# Side-chain swaps in a minibinder against a death-on-curing family toxin

The target was a type II toxin-antitoxin system death-on-curing family toxin from Phycisphaerae.

Target sequence: MPEIVFLSPEDVIQIHRDQIEKYGGSPEVRDSGLLASAISTPESSFQGEYLHPSLPAMGAAYMFHLIQNHPFIDGNKRTGSMCALIFLNQNWAHLQVTVDQLGEMAFGIARSDLSKDQVIEIFEQHVEPYDSSDD

Starting binder sequence: MEELFRKFTRREFREAQERHPEALFRLLSGIVAGDFEKEFDEVMREYGYSPEEIARHLEIIRRHGFNVSFIMPFAIYLLSQRQ

Predicted structure:
Amino acid sequence: MPEIVFLSPEDVIQIHRDQIEKYGGSPEVRDSGLLASAISTPESSFQGEYLHPSLPAMGAAYMFHLIQNHPFIDGNKRTGSMCALIFLNQNWAHLQVTVDQLGEMAFGIARSDLSKDQVIEIFEQHVEPYDSSDD
Amino acid sequence: MEELFRKFTRREFREAQERHPEALFRLLSGIVAGDFEKEFDEVMREYGYSPEEIARHLEIIRRHGFNVSFIMPFAIYLLSQRQ
């Protein structure tokens, strides 16, 4: 697997702040432990192997855990979605869904209507790499 | 135009991130918040596109179902044409 660029805690916090500043809501963290867990889970490994062994699975984990863990007072759906998209873009990939499908997935996670495995499957079916011809 | 963005390269994306970081962030934010048309209009006007041009570009995006994977390469192309 090529070297993966993960989001830092500072990245996630800044993304959240920007979402709150632009679209409203409280900027406060509701549960800092759940925030730390959501940020670290996509890069979690055991014996040198990622627990999320594909770029799509890692992106799905950001979206799922930032929304489901509800670590912020407001903006969890927006932040989880942004983090997933930014993570994929930083790793030269993109999620091939419509704006409405992205929103429906975020609501499905927040309502516990979508499992983590279902979100991973959607990402695995719809994440595509950018052309690597100029590597 | 649409064929040009079927395979957007890593180099092109990297260059766009370096040249247009605020614009790309605003467009992504609009996608995520469900406010994309407003953000697209504002960003494109700042880059010098007329209302008529913006309407045409939005129609192209609508024909692609507001697909996130189409929106971002297309927007990057439009941003690069004016700067």

All structures and outcomes described here were computed, and none was measured by experiment.

## Mutant 1: Q17K

The Q17K swap was predicted to leave affinity about the same as that of the parent, the best binder so far and at this point the starting design. In the binder's first helix, Q17 only grazed the target's W92, and lysine found no lasting partner. There seemed to be little to lose here, and the parent was kept.

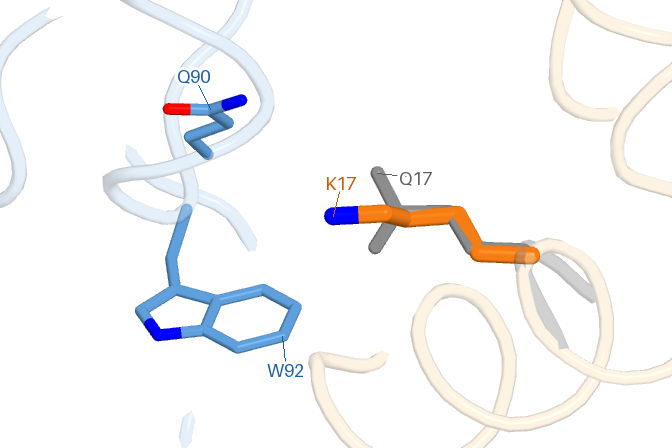
Binder swap Q17K near target Q90 and W92, with the old side chain in gray, the new one in orange and target residues in blue. In every panel, a dashed line is a polar contact in that particular model; the description keeps to bonds found in a majority of the models.

## Mutant 2: Q17T

The computed verdict on Q17T was essentially unchanged binding. The short threonine also gave up the faint touch on target W92 and made no steady contact in its place, again suggesting that this touch mattered little. The parent stayed.

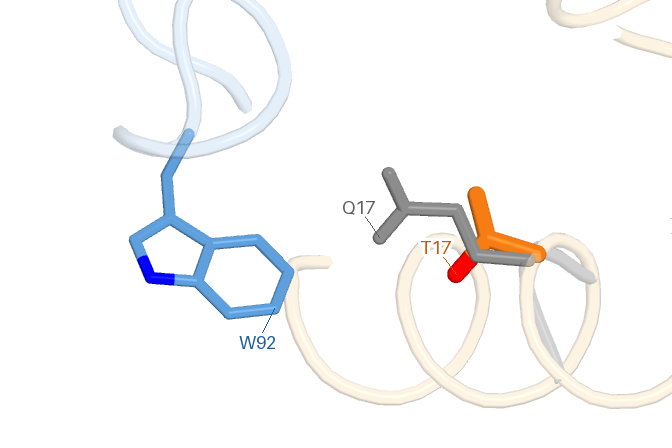
Binder swap Q17T beside target W92.

## Mutant 3: F25E+S69T+S80R

The modelled interaction of F25E+S69T+S80R was far weaker than the parent's. In the binder's second helix, F25 had packed against target D18 and M82. Glutamate lost that packing and set a negative charge near the negative D18.

In the binder's fifth helix, T69 retained serine's hydrogen bond to target H94 and its packing on H94 and Q96, but lost the hydrogen bonds to the target backbone at L95 and Q96. Neither residue at binder position 80 made steady contact. Charge repulsion was a plausible cause, though the swaps were not tested separately. The mutant was discarded.

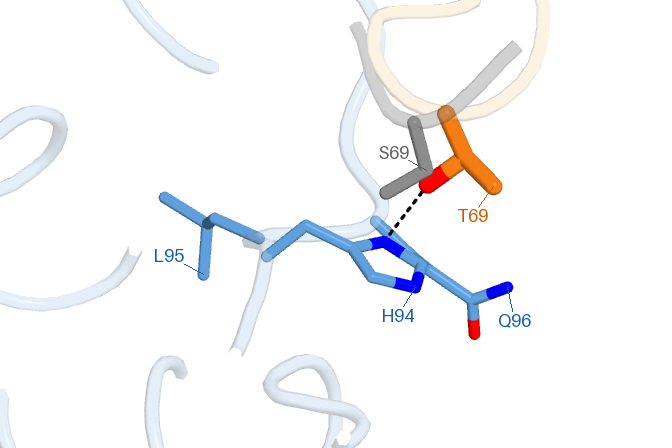
Binder swap S69T with target H94, L95 and Q96.

## Mutant 4: F13N+R14S+I31P

The F13N+R14S+I31P combination severely compromised predicted affinity. In the parent, F13 of the first helix rested on target N89, W92 and Y130, its neighbour R14 lay against target W92, and I31 of the second helix packed on target V99.

The mutant could not be placed on the target with confidence, so its contacts were unknown. Smaller polar residues would cover the aromatic patch less well, and proline, lacking a backbone NH, could have disrupted the helix. No single swap could be blamed, and none was kept.

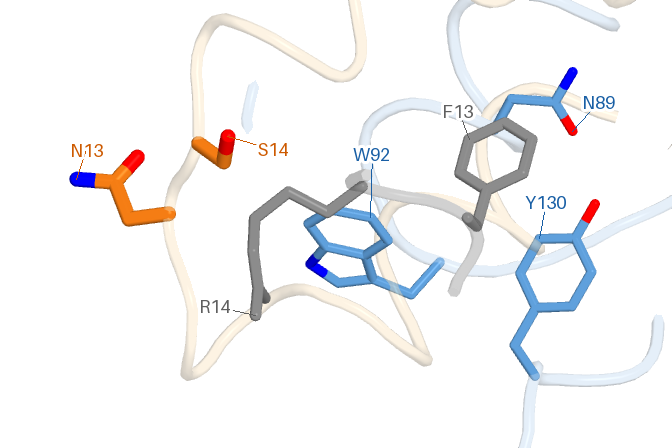
Binder swaps F13N and R14S near target N89, W92 and Y130, with the mutant laid onto the parent's pose.

## Mutant 5: F66N

For F66N, the predicted verdict was improved binding. In a binder loop, F66 had both packed on target V99 and formed a backbone-to-backbone hydrogen bond with it. Asparagine preserved the bond but not the packing, and binder D35 lost contact with target Y23.

These losses did not explain the gain. Asparagine often suits turns and may have favored the loop shape needed for backbone pairing. The mutant became the parent.

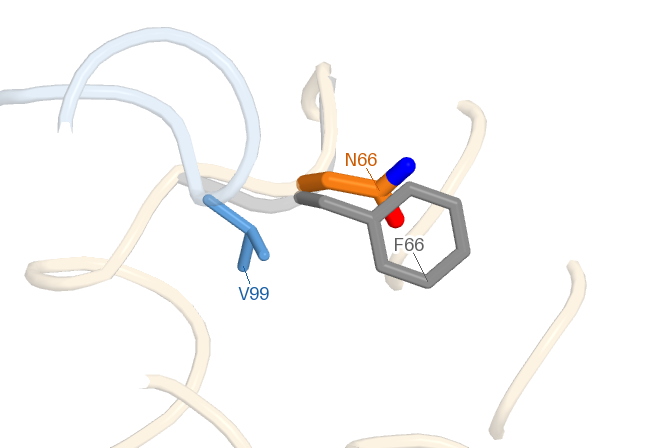
Binder swap F66N next to target V99.

## Mutant 6: M72E

The M72E mutant gained predicted binding strength over the parent. M72, in the fifth helix, had no steady target contact, whereas glutamate lightly touched target N89 and H94. Binder D35 returned to target Y23 and binder N67 packed on target Q96, while binder S69 lost its hydrogen bonds to target H94 and the L95 backbone.

A carboxylate may have suited these polar neighbours better than methionine did, although such light contacts gave only a partial explanation. The new parent carried F66N+M72E.

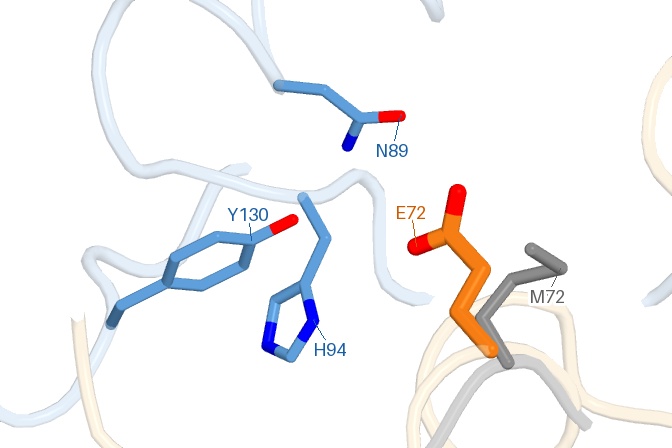
Binder swap M72E with target N89, H94 and Y130.

## Mutant 7: P21R+N67P+E72L

Together, P21R+N67P+E72L lowered predicted affinity. Position 21, in the binder's second helix, had no steady partner before or after. In the loop, proline exchanged N67's packing on target Q96 for slight contact with target V97 and T98, while L72 merely brushed target N89.

Farther away, binder R10 lost its backbone hydrogen bond to target D131 but gained a salt bridge to target D134, one of several rearrangements. A rigid proline between the backbone-paired binder residues 66 and 68 might have strained the loop, but its effect was not isolated. The parent was retained.

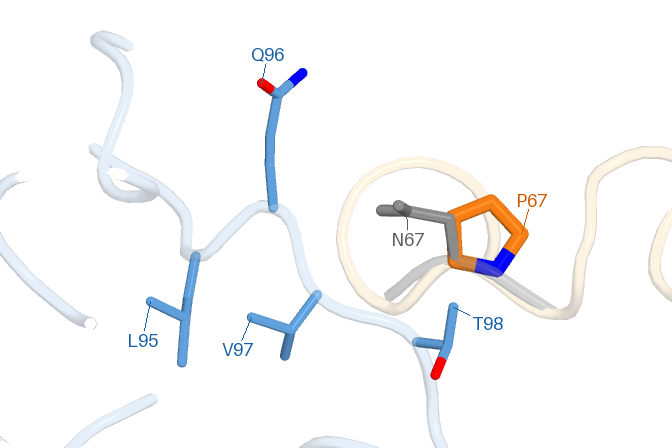
Binder swap N67P alongside target L95, Q96, V97 and T98.

## Mutant 8: R10E

The modelled verdict on R10E was reduced binding. R10, in the first helix, had packed on target W92, Y130, S132 and D135 and formed a salt bridge with D135. Glutamate kept only the W92 packing and the backbone hydrogen bond to target D131.

The target's tail is rich in aspartate, so reversing the charge probably turned attraction into repulsion. Hydrogen bonds gained by binder S69 and E72 did not make up the difference, and R10 stayed.

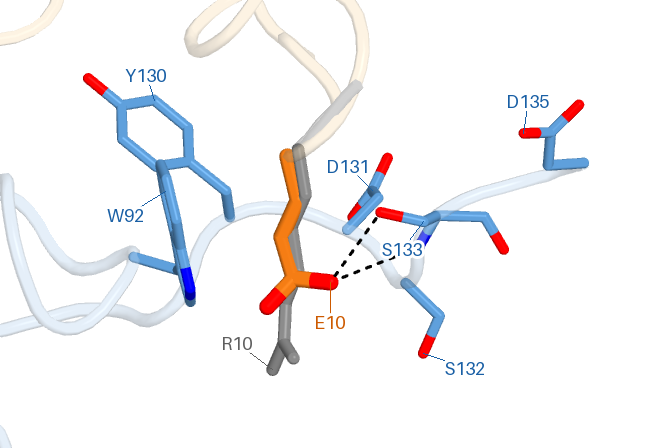
Binder swap R10E among target W92, Y130, D131, S132, S133 and D135.

## Mutant 9: Q17K

Made in the F66N+M72E parent, Q17K gave a far weaker predicted interaction. Here Q17 had no steady contact, and lysine just grazed target Q90, while binder E72 gained a hydrogen bond to target Y130.

The contacts did not account for the drop. The same swap had been neutral in the starting design, a warning that a computed outcome need not transfer between parents. It was not adopted.

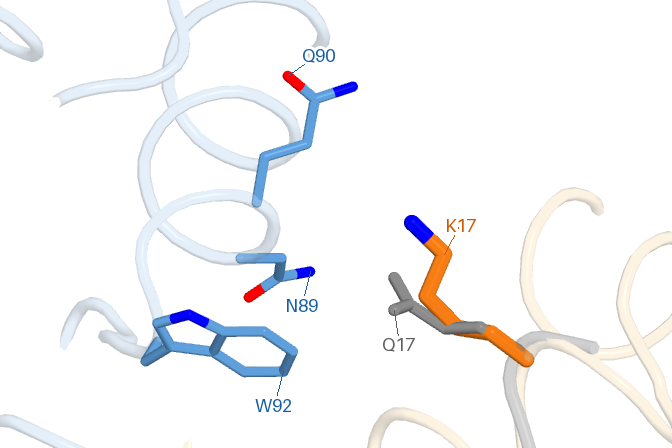
Binder swap Q17K near target N89, Q90 and W92.

## Mutant 10: F25S

The F25S swap sharply reduced predicted affinity. The phenylalanine ring had lain against target D18, M82 and I86, but serine scarcely reached M82. Binder V32 also lost its packing on target R78.

This single swap suggested that the site needed a large side chain to cover its hydrophobic surface, in keeping with the poor result of the mutant containing F25E. The parent was unchanged.

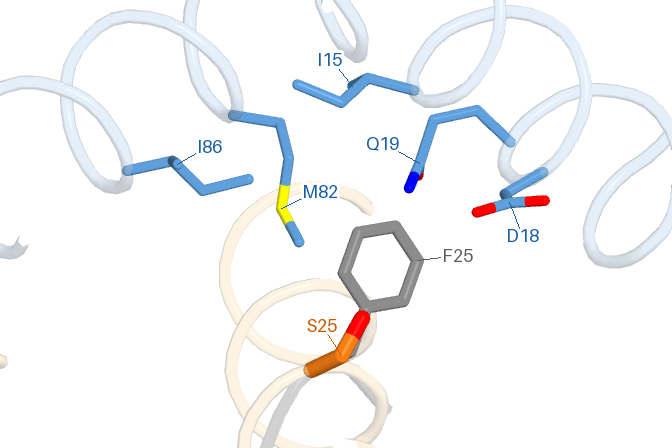
Binder swap F25S with target I15, D18, Q19, M82 and I86.

## Mutant 11: F13K

The prediction for F13K was weaker binding. Lysine packed on the same target residues as phenylalanine had: N89, W92 and Y130. Elsewhere, binder S69 and E72 gained hydrogen bonds, but binder F25, D35 and N67 lost packing on target I86, Y23 and Q96, respectively.

A flexible, charged chain probably fitted the aromatic patch less well than a flat ring, even with the same partners. F13 was kept.

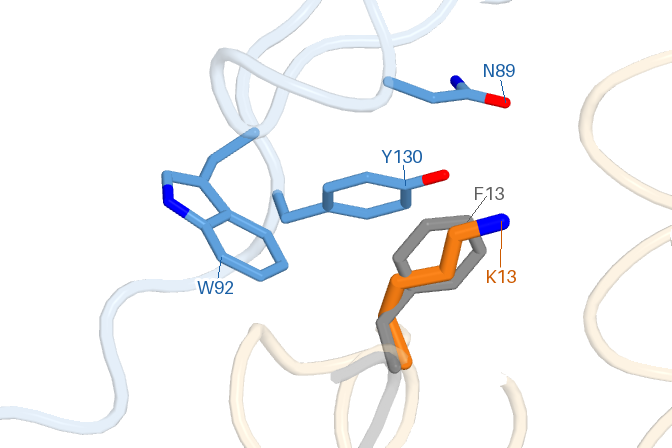
Binder swap F13K against target N89, W92 and Y130.

## Mutant 12: L28M

The L28M mutant lost modelled binding strength against the parent. Both side chains packed from the second helix onto target M82 and L85, and binder A33 even gained contact with target R78. The contacts therefore offered no clear reason, although branched leucine may have fitted more snugly than flexible methionine. L28 remained.

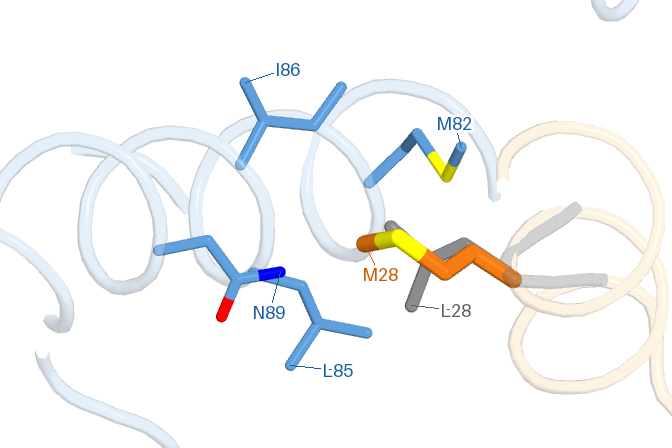
Binder swap L28M with target M82, L85, I86 and N89.

## Mutant 13: F8R+T9R+S69Y

The F8R+T9R+S69Y combination greatly weakened predicted affinity. In the loop before the binder's first helix, F8 had only brushed target D131. R8 packed on target H94 and Y130, hydrogen-bonded to Y130 and paired its backbone with D131. R9 traded threonine's packing on target D131 and D134, and its hydrogen bond to D134, for a salt bridge with D134.

Y69 kept serine's contact with target Q96 but lost H94, and binder N67 came away from Q96. Tyrosine may have been too bulky there, though the cause was not isolated. Attractive new contacts had not ensured a better design, and the mutant was dropped.

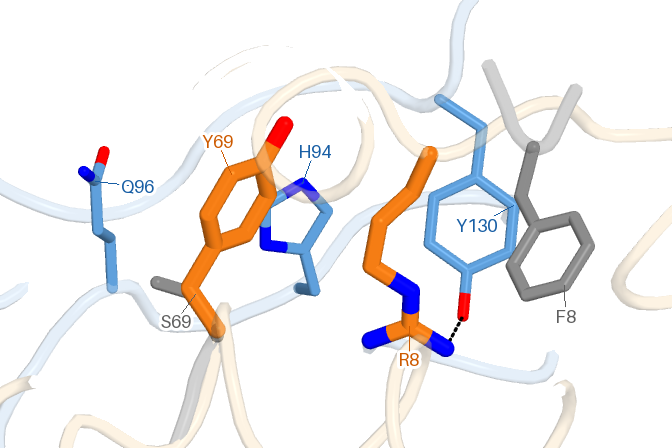
Binder swaps F8R and S69Y near target H94, Q96 and Y130, with the parent laid onto the mutant's pose.

## Mutant 14: F5Y+F25Y+P73N

The computed verdict on F5Y+F25Y+P73N was improved binding. Position 5, in the binder's opening loop, made no steady contact either way. Y25 preserved the ring's packing on target D18, M82 and I86, reached target I15 and hydrogen-bonded to D18. In the fifth helix, where P73 had no steady partner, N73 hydrogen-bonded to target Y130.

Binder N66 also packed on target V99, V68 reached target L85, and N67 exchanged packing for a hydrogen bond to target Q96. Adding polar partners while keeping the ring at 25 plausibly helped, but no swap could take sole credit. All three passed into the new parent.

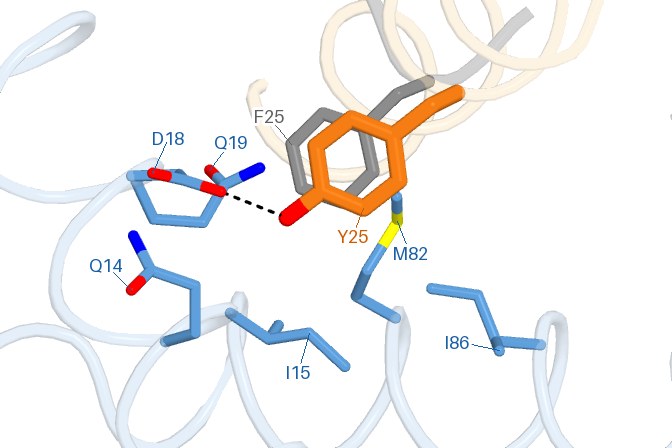
Binder swap F25Y among target Q14, I15, D18, Q19, M82 and I86.

## Mutant 15: V32H

The predicted interaction of V32H fell far below the parent's. V32, in the second helix, had packed on target R78, S81 and M82. Histidine kept those partners and added packing and a hydrogen bond with target Q19. Binder L28 gained contact with target L85, but binder I31 lost target V99.

The larger, more polar ring probably crowded a site suited to valine and shifted the helix. V32 was retained.

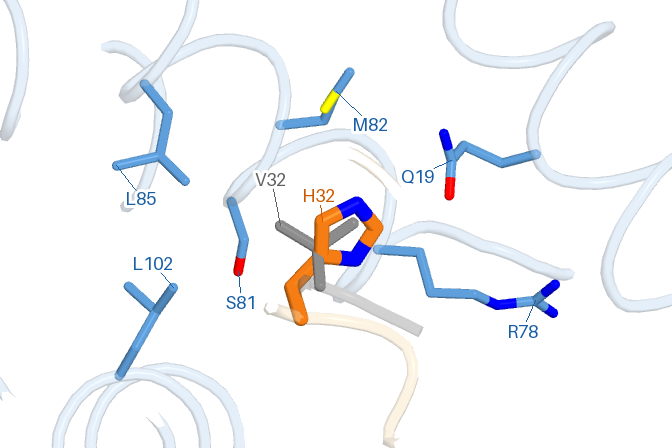
Binder swap V32H with target Q19, R78, S81, M82, L85 and L102.

## Mutant 16: R14K

The R14K swap largely spared predicted affinity. Lysine packed on target W92 as arginine had, and binder R10 gained contact with target Y130. Either long, positive side chain appeared able to lie against the tryptophan ring. With no clear gain, the parent stood.

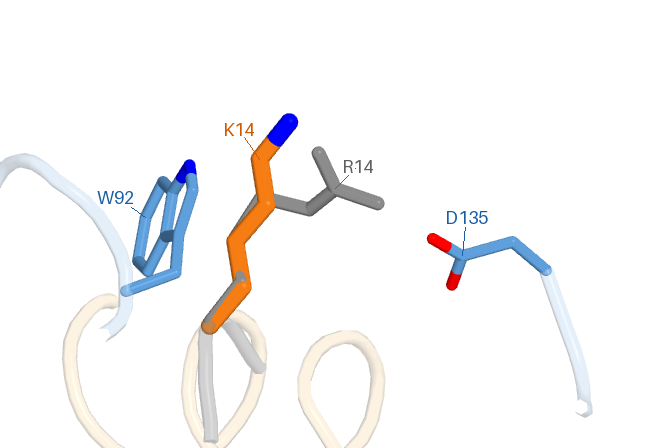
Binder swap R14K near target W92 and D135.

## The resulting binder

The best design carried F5Y+F25Y+F66N+M72E+P73N. It was predicted to bind far better than the starting design, with a confidently modelled interface.

Final binder sequence: MEELYRKFTRREFREAQERHPEALYRLLSGIVAGDFEKEFDEVMREYGYSPEEIARHLEIIRRHGNNVSFIENFAIYLLSQRQ

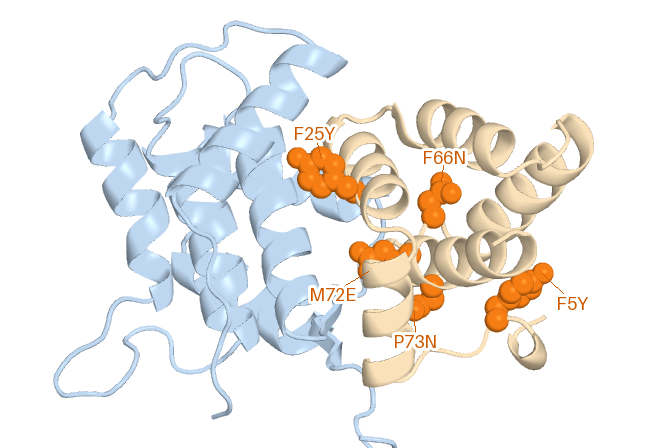
The whole final complex, with the target in pale blue, the binder in pale orange and side chains that differ from the start as orange spheres.

## What the predictions favored

Against the target's helices, the predictions favored an aromatic ring at binder position 25, leucine at 28 and compact valine at 32, all packed around target M82. Tyrosine at 25 also offered a hydroxyl to target D18.

At target W92, Y130 and the acidic tail, they favored phenylalanine at binder position 13 and arginine at 10, with either arginine or lysine at 14.

Along target H94 to V99, the best design paired the backbones of binder N66 and V68 with target V99 and V97, and used a small serine at 69. Nearby, binder E72 and N73 hydrogen-bonded to target N89 and Y130, although N73 was never tested alone.

The predictions disfavored shrinking binder residue 25, methionine at 28, histidine at 32, a negative charge at 10, and lysine at 13 or, in the improved parent, at 17. Glutamate at 25, proline at 31 or 67, and larger residues at 69 were suspect only from combined swaps. Overall, side chains that matched the shape and charge of their sites appeared to matter more than added contacts.